Nanobody design against a Sphingomonas DUF4168 protein

A phenylalanine at the very end of the target chain offers a large aromatic ring beside an otherwise mostly helical site. The target is a DUF4168 domain-containing protein from an unclassified Sphingomonas, and the binder is a 124-residue nanobody. All complexes here are computer models, and every binding outcome is a prediction drawn from them rather than a measurement.

Target sequence: MAMTKCLIGPAAAFSAVVWPAAIPAQDAPLNPSYSQRDIHQYASALFEILAVRRVADGRLKAAPAAERPLIQRQAQTAMTTILAKHGLDEASFNRITAEVQRRPALRRDVRQQVMREGVGF

Starting nanobody: QVQLVESGGGLVQAGGSLRLSCAASGRTSDIFFNGWFRQAPGKEREFVAAINPDGGWTYYADSVKGRFTISRDNAKNTVYLQMNSLKPEDTAVYYCAAVVVTSRGGTIMYKDYWGQGTQVTVSS

Modelled complex:
């Protein structure tokens, strides 16, 4: 199901809401509009969070069990710092993530922005 | 270190198709994103397409959307660009790129790797 299952347990909100590949469209009443600035802030944070998760997953694969809690705490701290850097907190990030999971057009816009960050080297 | 080698370029008539390949070697497990870029003579390099390592996310420049498809074979560490309905304005050197992510002292580091390019020429 969700290819985004994360080995980082305490950040379940980040792991659980980093997108499964296919969520059925939800066209129930549209809730808050997100400006291009909101999408950009969220996507920039998400790009860095995905990078942290990539590194952390690699470290967890190689680590003895005793080291895993430290690696998870370091990743969680890094993710929290990234959110603050982009003017977000866990609650606002998770709220936007839930909307992204529900709304295909928003999901597409965020994916485009995340990928634009990745190709902007 | 990551090394990227493109292949599959050539001369093709307008309306034709080509498939480009980008074989990656070295520390390929650290690749975070793959992309294709192109540069025509006298123009700036422009983005064409990107894919994440799991193949679930793709992104295309508007000029190629619907005509080009990026894909990845993880077992072969190879990224493909299928180019259909080619136009003379697609003529360019096509470059494969990879973004690698690592950690140094707890800080996330990004590094870009580029292939040497493969020529695509679309005749009218």
């Amino acid at each position: 199901m969700a290819m985004t299952k994360c080995l980082i347990g305490p950040a379940a909100a980040f792991s659980a809401v980093v997108w499964p590949a296919a969520i059925p469209a939800q066209d129930a009443p549209l809730n808050p509009s997100y400006s291009q600035r909101d999408i950009h802030q969220y996507a920039s944070a998400l790009f860095e969070i995905l990078a942290v998760r990539r590194v952390a997953d690699g470290r967890l694969k190689a680590a003895p069990a005793a080291e895993r809690p430290l690696i998870q705490r370091q990743a969680q701290t890094a993710m929290t710092t990234i959110l603050a850097k982009h003017g977000l907190d866990e609650a606002s990030f998770n709220r936007i993530t839930a909307e992204v999971q529900r709304r295909p057009a928003l999901r597409r816009d965020v994916r485009q922005q995340v990928m634009r960050e990745g190709v902007g080297f | 270190q990551v090394q990227l080698v493109e292949s599959g370029g050539g001369l093709v008539q307008a309306g034709g198709s080509l498939r480009l390949s980008c074989a990656a070697s070295g520390r390929t497990s650290d690749i975070f994103f793959n992309g294709w870029f192109r540069q025509a003579p006298g123009k700036e390099r422009e983005f064409v397409a990107a894919i994440n390592p799991d193949g679930g996310w793709t992104y295309y420049a508007d000029s190629v959307k619907g005509r080009f498809t990026i894909s990845r074979d993880n077992a072969k560490n190879t990224v493909y660009l299928q180019m259909n309905s080619l136009k003379p304005e697609d003529t360019a050197v096509y470059y494969c790129a990879a973004v690698v992510v690592t950690s140094r002292g707890g800080t996330i580091m990004y590094k870009d790797y580029w292939g040497q390019g493969t020529q695509v020429t679309v005749s009218s």

Numbering is sequential along each chain and follows no antibody scheme. In the starting design, which serves as the first lead, the target's terminal Phe121 lies among binder Phe37, Ala97, Val99, Asp112 and Trp114. CDR1 and CDR3 meet the target helix bearing Phe47, Ala51 and Arg54, while CDR2 covers the helix around Met115.

Round 1. F32M, in CDR1, is predicted to diminish binding. The original ring rests against target Phe47, Leu50, Ala51 and Arg54, whereas the methionine variant cannot be placed reliably on the target. A flexible chain may fill this spot less well than a flat ring.

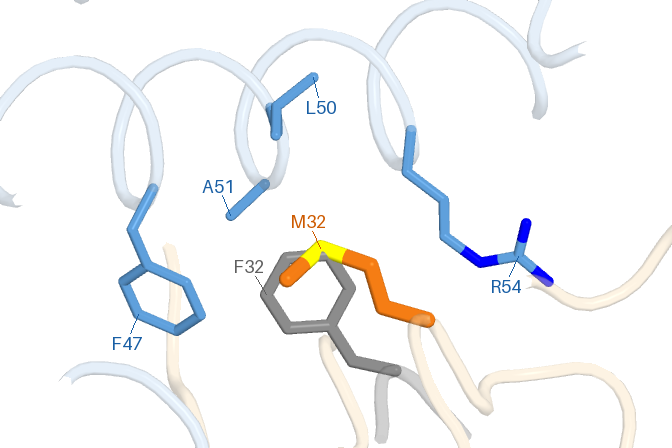
F32M, with the old side chain in gray, the new one in orange, and target Phe47, Leu50, Ala51 and Arg54 in blue. The close-ups each come from a single predicted structure, whose polar contacts are dashed; the description keeps to bonds found in a majority of the models.

Round 2. S29T and I31Y in CDR1, with S103V in CDR3, are strongly disfavored by the calculation. In the current lead, Ser29 and Ile31 hydrogen-bond through their backbones to target Arg54, and Ser103 grazes target Val55. The variant yields no trustworthy complex, so contacts cannot identify the harmful change.

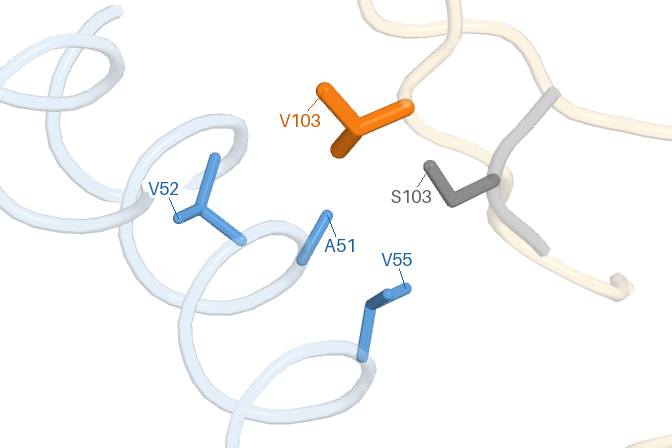
S103V laid onto the earlier design's pose, near target Ala51, Val52 and Val55.

Round 3. With F32H and F33A in CDR1, predicted affinity decreases sharply. Binder Phe33 spans both helices by touching target Phe47, Met115 and Gly118, which alanine is probably too short to do. The variant's placement is uncertain, however, and neither change is tested alone.

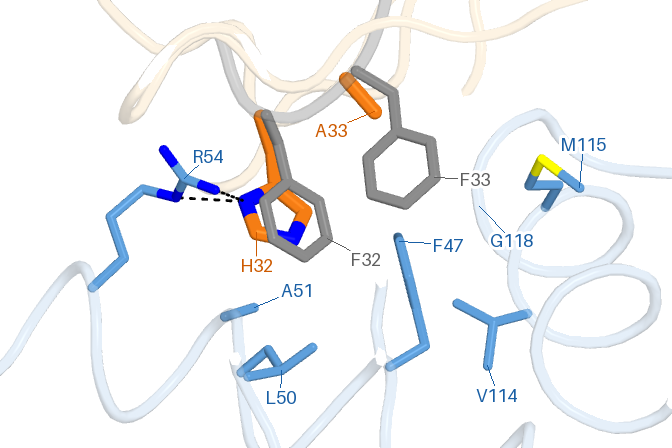
F32H and F33A with target Phe47, Leu50, Ala51, Met115 and Gly118.

Round 4. F32H, together with Y110F and D112N in CDR3, is predicted to boost binding. His32 stays against target Phe47, Leu50 and Ala51 and adds a hydrogen bond to the Phe47 backbone. Phe110 still covers target Phe47 and Ala51, while Asn112 only brushes target Phe121. Credit cannot be divided, but the result suggests that F33A is the main problem in round 3. All three changes carry forward.

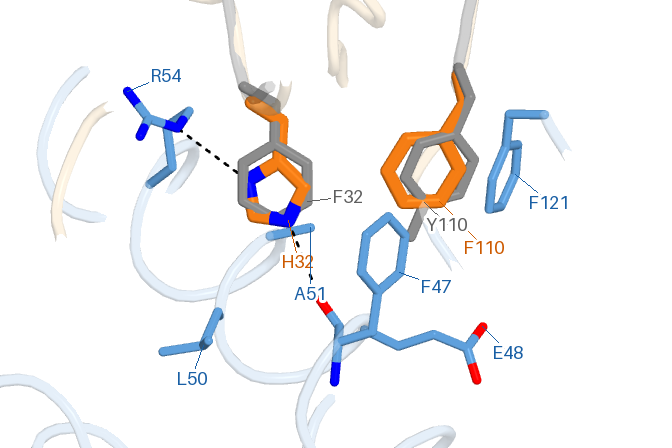
F32H and Y110F with target Phe47, Glu48, Leu50, Ala51 and Phe121.

Round 5. G55E, in CDR2, is expected to enhance affinity. Glycine makes no lasting contact, whereas glutamate reaches target Arg53 and forms a salt bridge. This charge pairing plausibly outweighs the lost contact between binder Val101 and target Arg54. Glu55 joins the current lead.

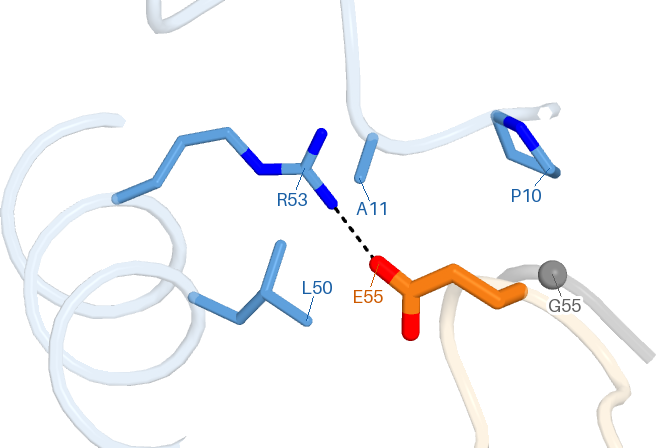
G55E with target Pro10, Ala11, Leu50 and Arg53.

Round 6. N52V in CDR2 and F110K in CDR3 are expected to reduce affinity greatly. Binder position 52 touches target Met115 either way. Lys110 trades the ring's contacts with target Phe47, Glu48, Ala51 and Phe121 for a hydrogen bond to the Glu117 backbone. Uncovering that largely nonpolar patch is the likelier cause, though contacts also disappear elsewhere.

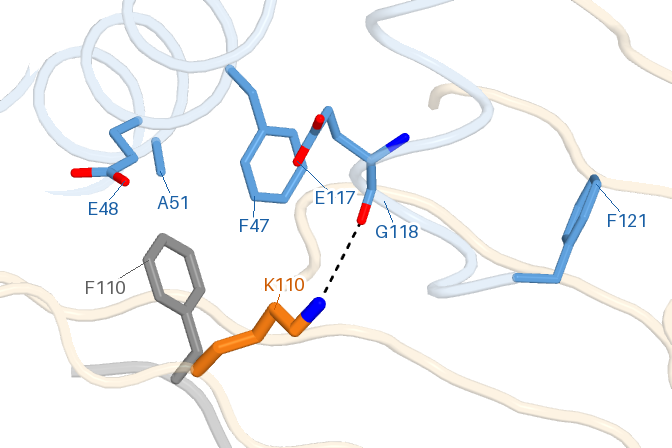
F110K with target Phe47, Glu48, Ala51, Glu117 and Phe121.

Round 7. E55L is predicted to diminish binding substantially. The leucine lies against target Leu50, and binder Trp57 picks up additional nonpolar contacts, but the salt bridge to target Arg53 is gone. Extra hydrophobic contact apparently does not replace the negative charge.

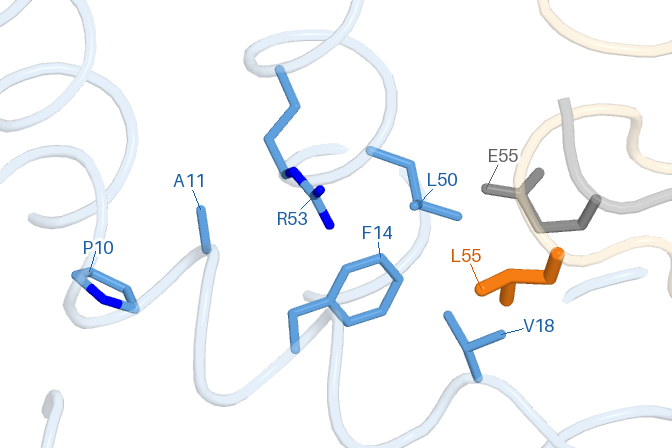
E55L with target Phe14, Val18, Leu50 and Arg53.

Round 8. For E55V, predicted affinity decreases steeply. The short, branched side chain loses the pairing with target Arg53 and finds no steady partner. Glycine, leucine and valine all trail glutamate, which points to the value of its carboxylate.

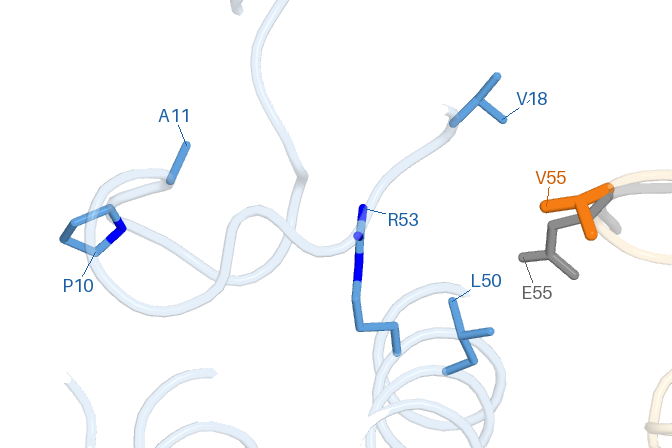
E55V with target Val18, Leu50 and Arg53.

Round 9. F33Y in CDR1 and S103D in CDR3 are disfavored by the calculation. Tyr33 keeps target Met115 and Gly118 but exchanges Val119 for Phe47. Asp103 gains a salt bridge to target Arg59, while binder Phe110 loses touch with target Glu48. These mixed contacts do not clearly explain the decline.

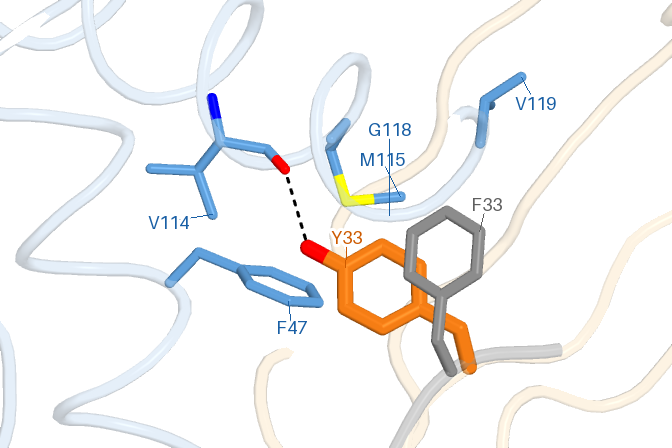
F33Y with target Phe47, Met115, Gly118 and Val119.

Round 10. Y59K in CDR2, with V101I and F110L in CDR3, is expected to reduce affinity severely. In the current lead, Tyr59 lies across target Gln112, Met115, Arg116 and Val119, and Val101 and Phe110 cover the other helix around target Ala51. The variant has no dependable pose. Removing two rings and putting lysine near an arginine are both possible causes.

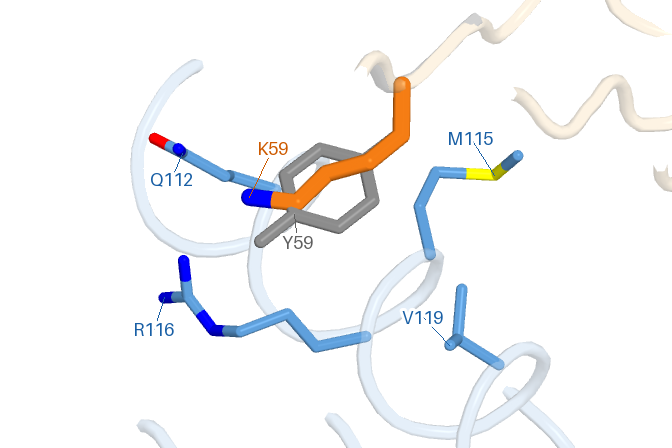
Y59K laid onto the earlier design's pose, near target Gln112, Met115, Arg116 and Val119.

Round 11. With N52L in CDR2 and V99K in CDR3, predicted affinity increases. Leu52 meets target Met115, as asparagine does, but offers it a nonpolar surface. Where valine only skims target Gly118 and Phe121, the longer Lys99 lies along both, reaches target Phe47 and hydrogen-bonds to the Gly120 backbone. Binder Phe33, Phe37 and Ala97 also gain contact with Phe121, suggesting a better enclosed target tail. Both changes enter the current lead.

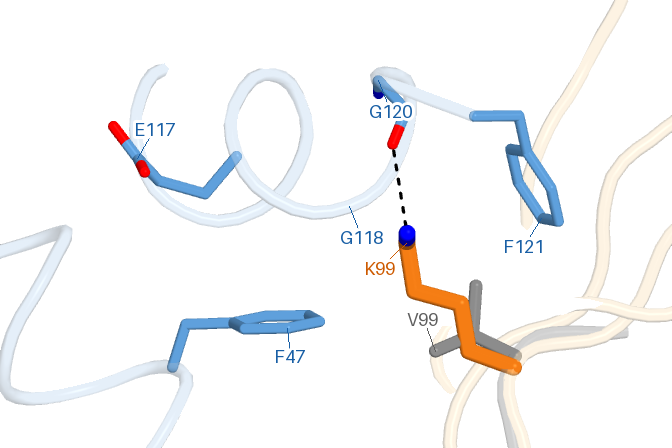
V99K with target Phe47, Gly118, Gly120 and Phe121.

Round 12. I31W in CDR1 and W57Y in CDR2 are predicted to diminish binding. Position 31 retains its backbone hydrogen bond to target Arg54. Tyr57 keeps target Arg111 and Met115 and meets Trp19, but loses Val114. The smaller ring may fit this helix less well, although binder Ile108 also sheds contacts.

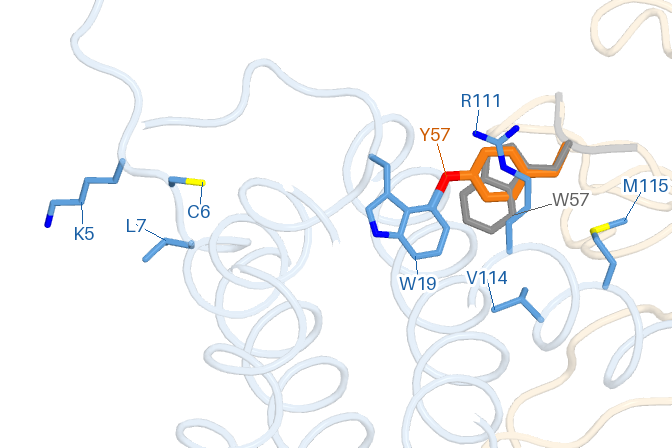
W57Y with target Trp19, Arg111, Val114 and Met115.

Round 13. A98V and I108M, both in CDR3, leave predicted affinity about the same. Position 98 remains at the fringe of target Phe121. Met108 keeps target Glu48 but gives up Val52 and Ile82. New contacts elsewhere, such as binder Trp57 against target Leu50, may compensate. The current lead stands.

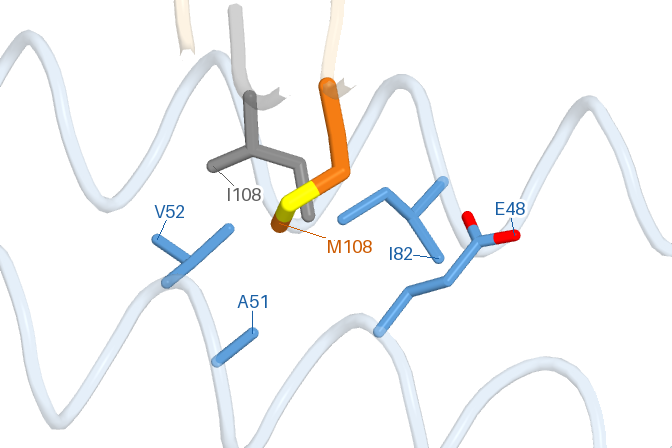
I108M with target Glu48, Ala51, Val52 and Ile82.

Round 14. A50W and D54Y in CDR2, with N112I in CDR3, are heavily disfavored by the calculation. Trp50 gains a hydrogen bond to the target's Gly118 backbone. However, Tyr54 merely leans on target Arg54 where aspartate forms a salt bridge, and Ile112 loses target Phe121. Binder Ile31 also loses its bond to Arg54, so disruption at both ends of the site may be responsible.

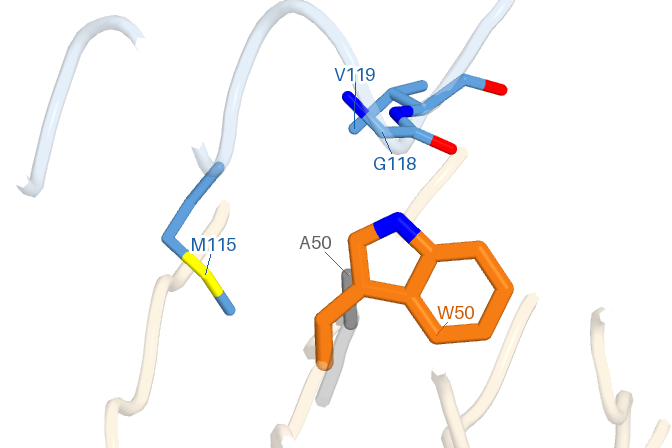
A50W with target Met115, Gly118 and Val119.

Round 15. D30P and F33Y in CDR1, with K99R in CDR3, make little difference to predicted binding. Tyr33 adds hydrogen bonds to the target backbone at Met115 and Val119, and Arg99 bonds to it at Gly118 and Gly120. Pro30 rests on target Arg54, but binder Ser29 loses its bond there. Gains and losses seem to cancel, and the changes are not kept.

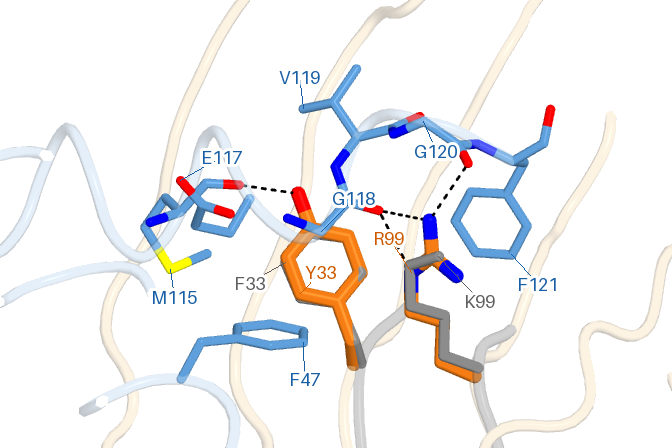
F33Y and K99R with target Met115, Gly118, Val119, Gly120 and Phe121.

Round 16. S103L, in CDR3, is neither favored nor disfavored by the calculation. Both residues touch target Val55 and hydrogen-bond through their backbone to target Arg59. That bond needs no particular side chain, which may explain the tolerance. Ser103 stays.

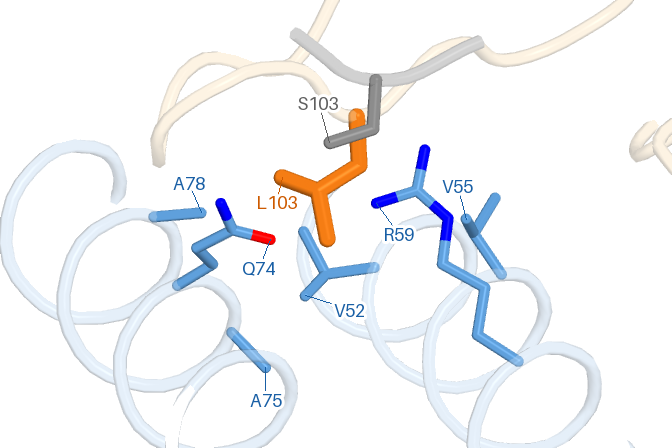
S103L with target Val55, Arg59, Gln74 and Ala78.

Round 17. With D54Q in CDR2 and I108V in CDR3, expected affinity holds roughly steady. Gln54 replaces the salt bridge to target Arg54 with a hydrogen bond, and Val108 still reaches target Val52 and Ile82, though not Glu48. Both appear to preserve enough of the original chemistry, but neither is adopted.

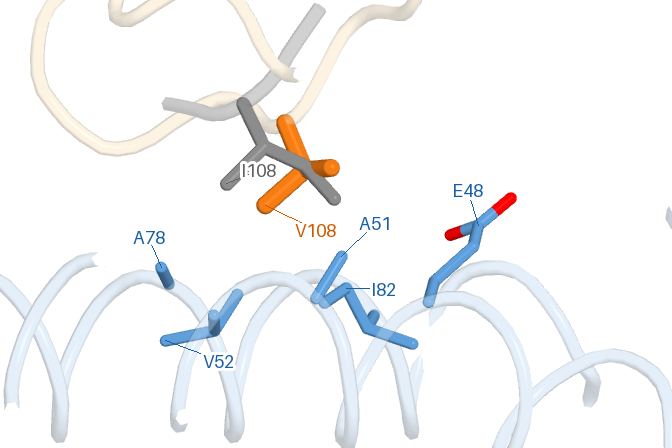
I108V with target Glu48, Val52 and Ile82.

Round 18. D30S and F33L in CDR1, with T102S in CDR3, leave predicted binding essentially unchanged. The serines make only glancing contacts. Leu33 holds target Gly118 and Phe121 while losing Phe47, Met115 and Val119, so an aromatic ring seems dispensable here in this setting. The current lead is retained.

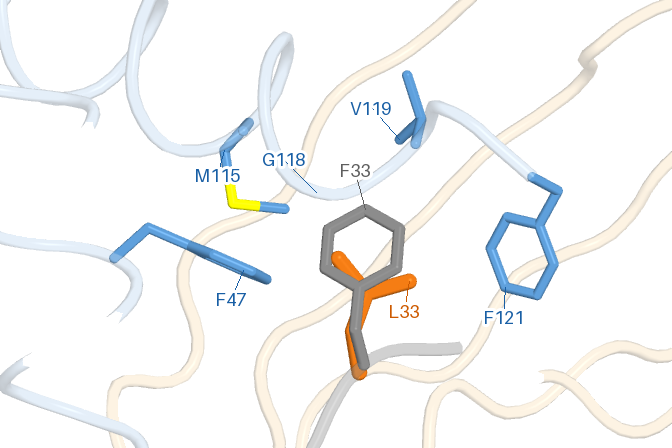
F33L with target Phe47, Met115, Gly118, Val119 and Phe121.

The best design is the lead from round 11, carrying F32H, N52L, G55E, V99K, Y110F and D112N. Its complex is modeled with confidence, and it is predicted to bind far better than the starting nanobody.

Final sequence: QVQLVESGGGLVQAGGSLRLSCAASGRTSDIHFNGWFRQAPGKEREFVAAILPDEGWTYYADSVKGRFTISRDNAKNTVYLQMNSLKPEDTAVYYCAAKVVTSRGGTIMFKNYWGQGTQVTVSS

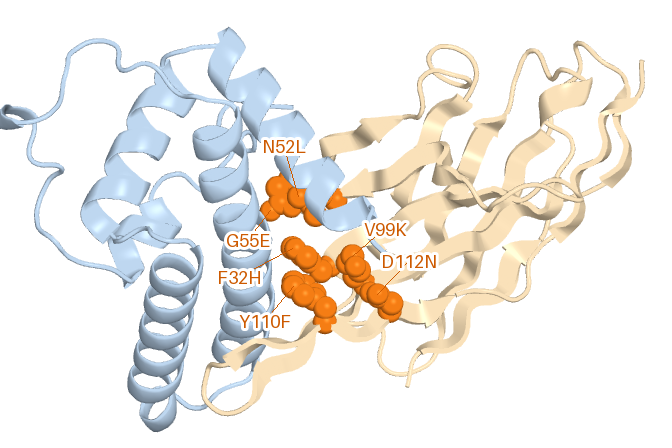
The whole final complex, with the target in pale blue, the binder in pale orange, and side chains that differ from the start as orange spheres.

The predictions favor a binder that covers both helices with rings and encloses the target's tail. Binder His32 and Phe110 cover target Phe47 and Ala51, while Leu52, Trp57 and Tyr59 surround target Met115. A sizable hydrophobic residue at binder position 33 and a long, basic one at 99 suit the tail, where framework Phe37 and Trp114 help hold target Phe121. Most of these preferences come from combined changes.

Near the target's arginines, the predictions favor acidic or polar partners. Glutamate at binder position 55 has the clearest support, although the final model shows it against target Leu50 without the earlier Arg53 salt bridge. Binder position 54 accepts aspartate or glutamine, and positions 30, 103 and 108 allow some variety. The changes to avoid are methionine at 32 and leucine or valine at 55. With less certainty, the predictions also argue against alanine at 33, tyrosine at 54 or 57, and removing the rings at 59 and 110.